# Tuning a nanobody against an AsnC/Lrp domain protein

The target is an archaeal protein containing the ligand-binding domain of AsnC/Lrp transcription regulators.

Target sequence: MIFIMFATANPERFADLFHLLRNMNVPEGIKIREKLEIFGKPDVVLVFEAPNEELASSFIEQFGRVSTVTTHLAMRVK

Starting nanobody, numbered sequentially rather than by an antibody scheme: QVQLVESGGGVVQPGRSLRLSCAASGSISSIKYVGWYRQAPGKQRELVASIRIVDGTINYADSVKGRFTISRDNSKNTMYLQMNSLKPEDTAVYYCYAIAAVLRGVGRFDMDDYWGQGTQVTVSS

Co-folded model of the target and the binder:
């Protein structure tokens, strides 16, 4: 399953989000496809694969401590 | 290659004002975020004020709201912190901080964060 995470840093946590994206914990079963710093809104886009929504939610929790996060299930268009 | 240099620190009495400057040098192509942090002895570094460049959103720590003002020069090479009504608890080393892209050769950009070396502000009665 493909997921897209959008993260916007909490105002005091810009440095923390910057470093978290580079040093994140990636559990077994998660595959990182893209990591993007955005010159715009949101601050960060993360595209990843997870086997289910539960593992995807667990994985993105680390970003929720330093940013406002939304995450969406995505499907490839042929 | 990118350096942030703070200036304007010093020793002042409570109730007085200081203006900090942060000059950026190097091959900066785009700035995403700028801010001022401070660290008092024995304490963790904390955010004072910040600007998200894309939309100009400004944030202040609760402890400085109404007293401090962050701003940028239109040239985008210098950031300022106007500190009014200074209190002894504002005593700290003040650091400027930026997240920026640097052009490294043809069509290559590296993105990193940068810290200044710090400038001391001391507010003593």

All structures and outcomes here are computed predictions, and none has been tested in the laboratory.

## CDR1 and CDR2

The first variant combines I31W and K32Y in CDR1 and ranks far worse than the starting nanobody, our initial reference. Binder I31 only grazes target F39. K32, however, forms a salt bridge with target E37, hydrogen-bonds to the backbone of target I38 and D43, and rests against F39 and D43. The variant has no reliable pose. Losing lysine's charge at this acidic site is the likely cause, though the tryptophan may contribute.

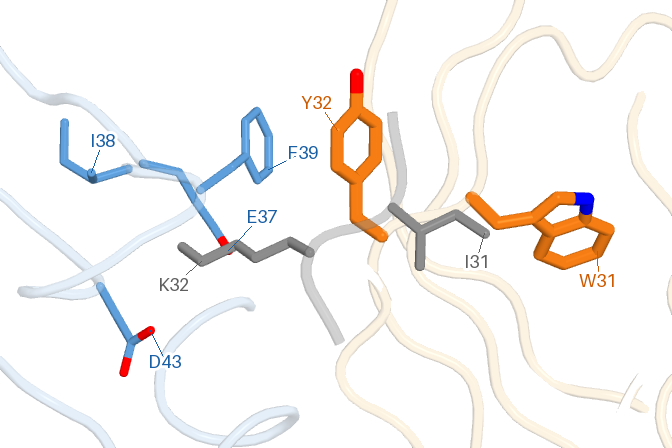
K32Y and I31W near target E37, I38, F39 and D43, with old side chains gray, new ones orange and target residues blue. Here and below, any dashes link polar atoms that lie close in one sampled model; the discussion ignores those that don't recur across predictions.

I31G with the CDR2 replacement N59I underperforms in silico. Binder N59 lies against target P11 in the reference, but the variant cannot be placed with confidence. Glycine may loosen CDR1, or isoleucine may fit poorly where a polar amide sat.

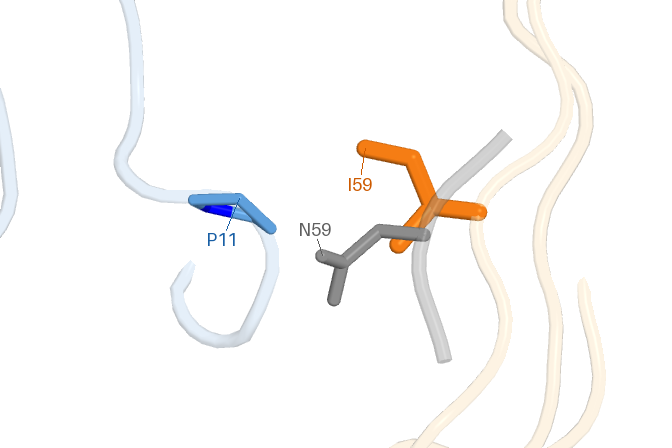
N59I beside target P11.

S30M in CDR1 with R52Q in CDR2 is predicted to be helpful. Binder M30 keeps serine's contact with target F39 while offering the ring a longer, nonpolar partner. Position 52 trades a salt bridge with target D43 for packing against target F14 and a hydrogen bond to target K41, whose positive charge may suit glutamine better than arginine. Target F39 also gains binder V54 and loses binder A101. Either replacement could drive the gain, and both enter the reference.

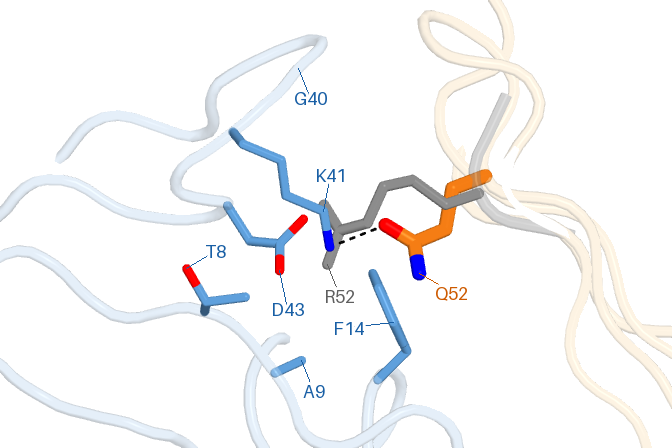
R52Q among target F14, G40, K41 and D43.

## The target's helical face and acidic patch

The CDR3 pair I99L and D113E is predicted to be harmless, ranking about level with the reference, and is not kept. Both positions still touch target F18, but L99 exchanges target F14 for E37, and E113 lacks aspartate's hydrogen bond to target H19. Among other shifts, binder D112 gains a salt bridge with target R22, so gains and losses may cancel.

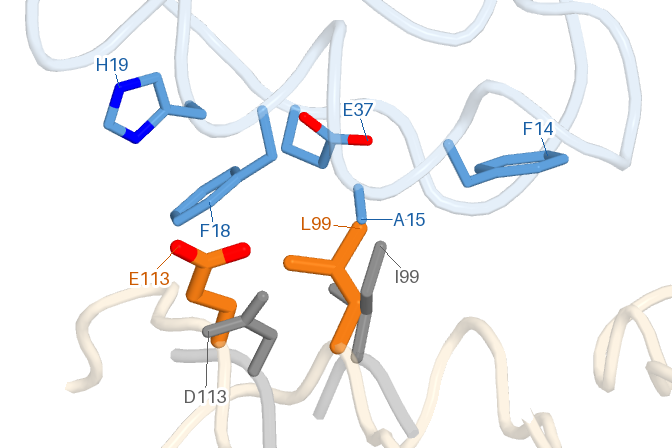
I99L and D113E near target F14, F18, H19 and E37.

K32H alone ranks far worse. Lysine's network with target E37, I38 and D43 gives way to an uncertain pose. Histidine is shorter and mostly neutral, so it probably supplies neither the reach nor the charge.

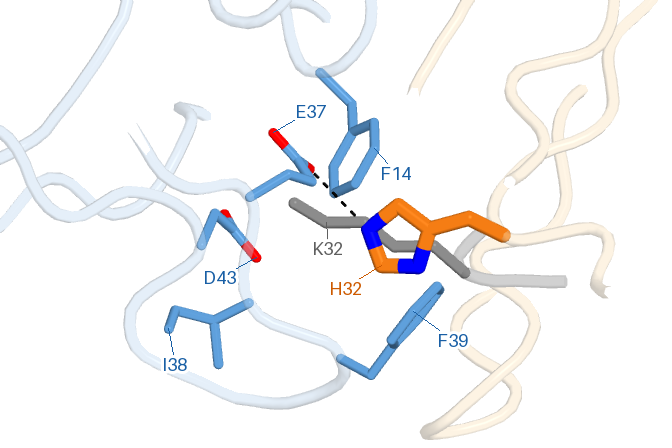
K32H near target E37, I38, F39 and D43.

K32V with D113E is predicted to be very harmful. No dependable pose emerges. Valine cannot reproduce lysine's salt bridge or side-chain hydrogen bonds, making it a likelier cause than the conservative replacement beside target F18 and H19.

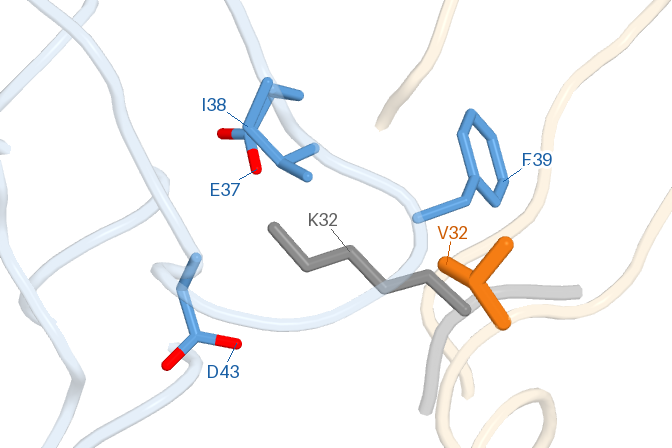
K32V laid onto the reference pose, with target E37, I38, F39 and D43.

## CDR2 and CDR3 along the target's loops and helix

Pairing V54T with D113E ranks worse. Binder T54 keeps valine's contacts with target F39 and G40, but brings a hydroxyl to a largely nonpolar spot. E113 again lacks the hydrogen bond to target H19. Elsewhere, binder Y33 loses its bond to the backbone of target P11, and binder I99 shifts from target F14 to E37. Any of these might contribute.

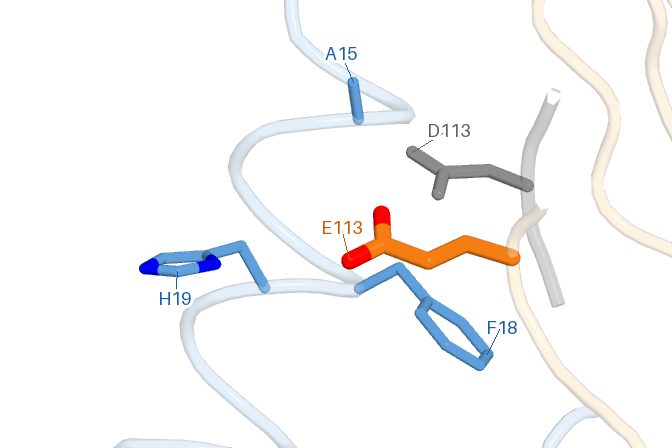
D113E beside target A15, F18 and H19.

D55P with I99T underperforms in silico. The nanobody adopts a different pose, in which position 55 loses its faint contact with target K41, and T99 hydrogen-bonds to target E61 instead of packing against F14 and F18. Those rings plausibly favor a nonpolar partner, although proline could also distort CDR2.

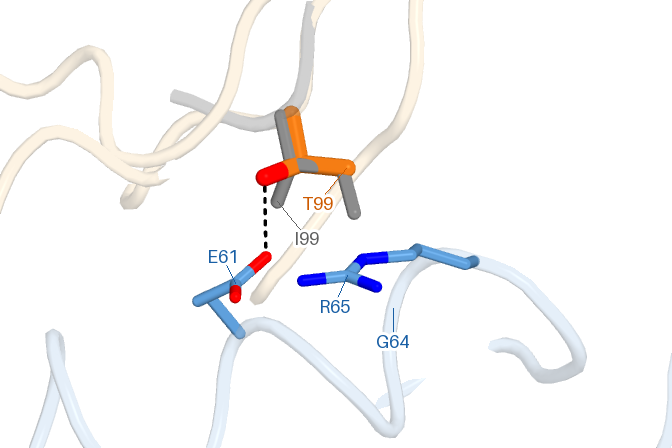
I99T near target E61, G64 and R65, with the old binder laid onto the new pose.

Together, S50T and D55A in CDR2 are predicted to be harmful. Position 50 only brushes target P11 before and after, while A55 gives up a marginal contact with target K41. Binder K32 stops packing against target D43, and binder D113 loses its bond to target H19. These indirect losses may outweigh a new salt bridge from binder D112 to target R22.

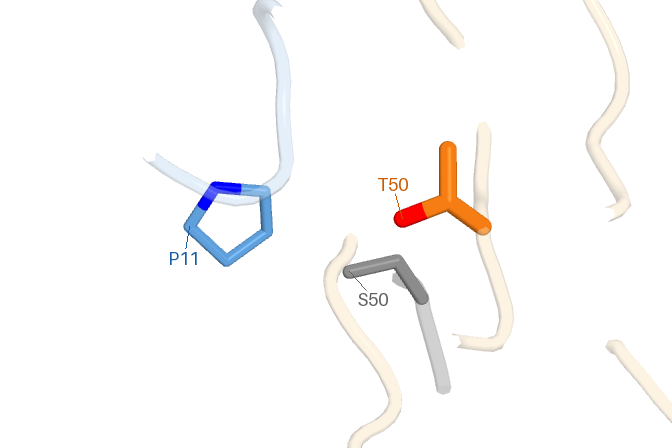
S50T beside target P11.

I31V with the CDR3 replacement Y97Q ranks far worse. In the reference, binder Y97 covers target A15, whereas I31 hardly reaches the target. The variant has no trustworthy pose. A broad ring may cover the small alanine better than glutamine can, but the pair does not isolate that effect.

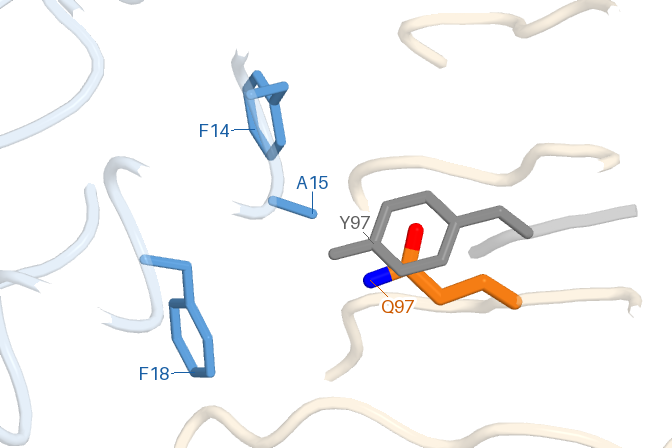
Y97Q near target F14, A15 and F18.

## Around target F39, F14 and F18

On its own, K32S underperforms by a wide margin in silico. The pose becomes unreliable. Serine can donate a hydrogen bond, but polarity without length or charge appears insufficient to engage target E37 and the nearby backbone.

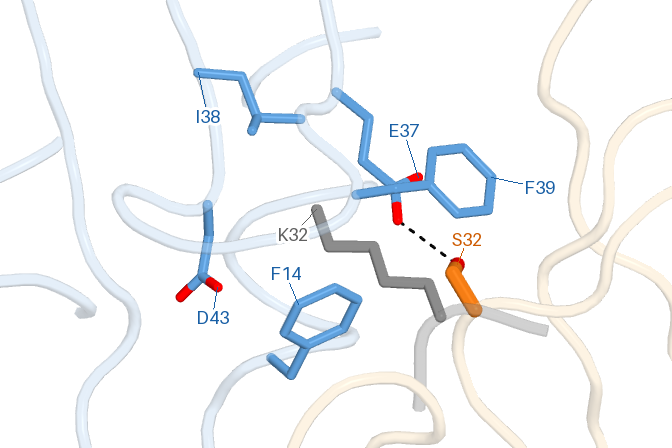
K32S near target E37, I38, F39 and D43.

I31K with I99L outperforms the reference in silico, and both are carried forward. Binder K31 skims target F39 as isoleucine does, while L99 retains target F18 but leaves F14. Binder K32 gains packing against target I38, and binder D112 pairs with target R22, while contacts from binder V54 to target G40 and binder D113 to target H19 disappear. Lysine may suit a probably exposed position, but the credit cannot be divided.

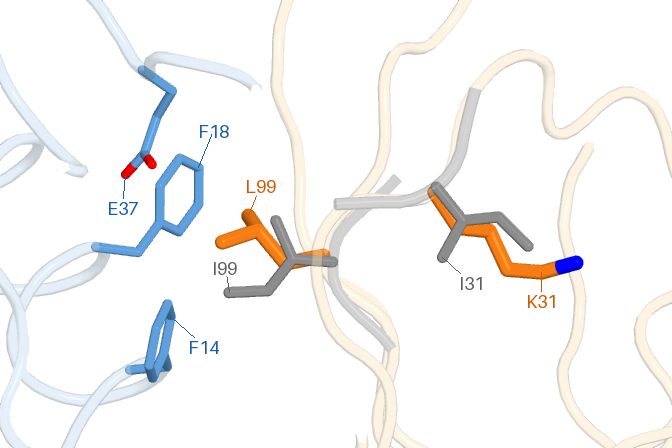
I99L and I31K, with target F14, F18 and E37.

K31R with Q52L ranks worse than this new reference. Position 31 stays at the fringe of target F39. Binder L52 preserves the contact with target F14 but cannot make glutamine's hydrogen bond to target K41, which suggests that the amide matters.

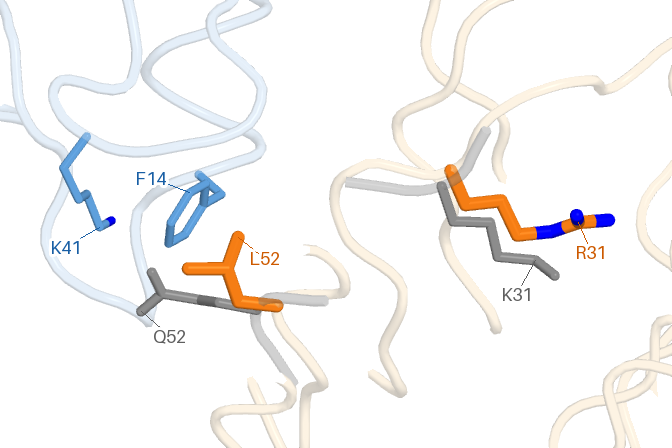
Q52L and K31R, with target F14 and K41.

K32V, now alone, is predicted to be very harmful. In this reference, lysine forms salt bridges with both target E37 and D43; with valine, no credible pose is found. This replacement therefore needs no help from D113E to cause a large drop.

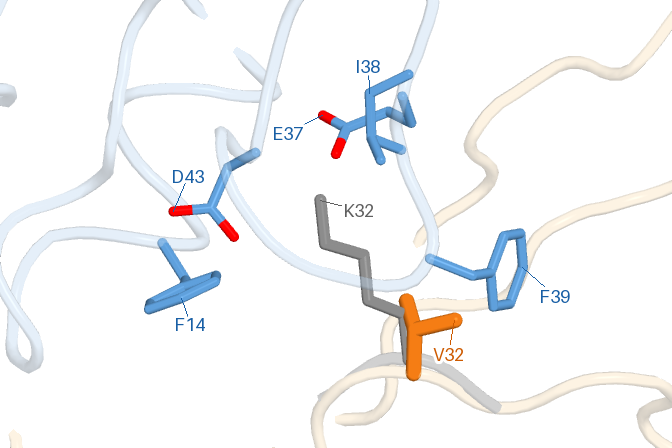
K32V superimposed on the reference pose, near target E37, I38, F39 and D43.

N59Y with D113I ranks far worse. Binder Y59 extends from target P11 to E12, and I113 touches target A15 and H19 as well as F18. Binder Y33 gains hydrogen bonds to target K41 and D43, while target F14 swaps binder Q52 for L47. These richer contacts do not explain the result.

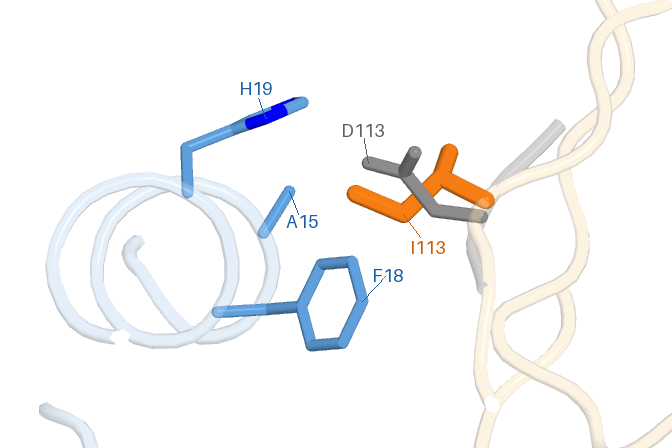
D113I beside target A15, F18 and H19.

K31Y is predicted to be helpful and joins the reference. Tyrosine, like lysine, makes only glancing contact with target F39, while binder V54 regains target G40. With no new direct contact to explain it, the benefit may come through loop shape.

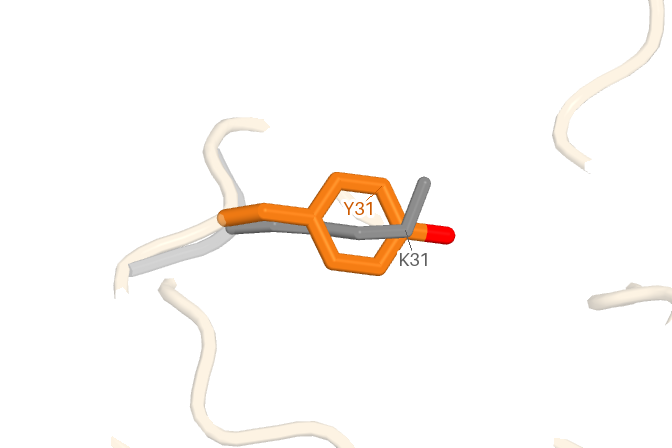
K31Y, with no target residue close enough to be drawn.

## The interface as a whole

The best design carries S30M, I31Y, R52Q and I99L. It ranks far better than the start, and its interface is predicted with moderate confidence.

Final sequence: QVQLVESGGGVVQPGRSLRLSCAASGSISMYKYVGWYRQAPGKQRELVASIQIVDGTINYADSVKGRFTISRDNSKNTMYLQMNSLKPEDTAVYYCYALAAVLRGVGRFDMDDYWGQGTQVTVSS

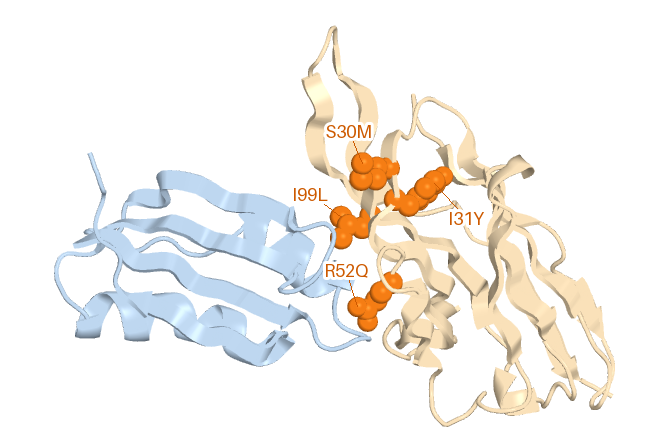
The final complex, with the target pale blue, the binder pale orange and side chains that differ from the start as orange spheres.

Above all, the predictions favor lysine at binder position 32, where it reaches target E37, D43 and the backbone of I38. Around it they favor nonpolar or aromatic packing: binder M30, V54 and M111 on target F39, binder Y33 on target F14, binder L99 on target F18, and binder Y97 on target A15. Polar support comes from binder Q52 at target K41 and binder D112 at target R22, while tyrosine suits peripheral position 31. Only binder positions 31 and 32 are tested singly, so the other preferences rest on paired replacements or on modelled contacts alone.

The predictions argue against shorter or uncharged side chains at binder position 32. More tentatively, they disfavor polar replacements at 54, 97 and 99, leucine at 52, removing D55, and bulky hydrophobic replacements of N59 and D113, even when these add contacts.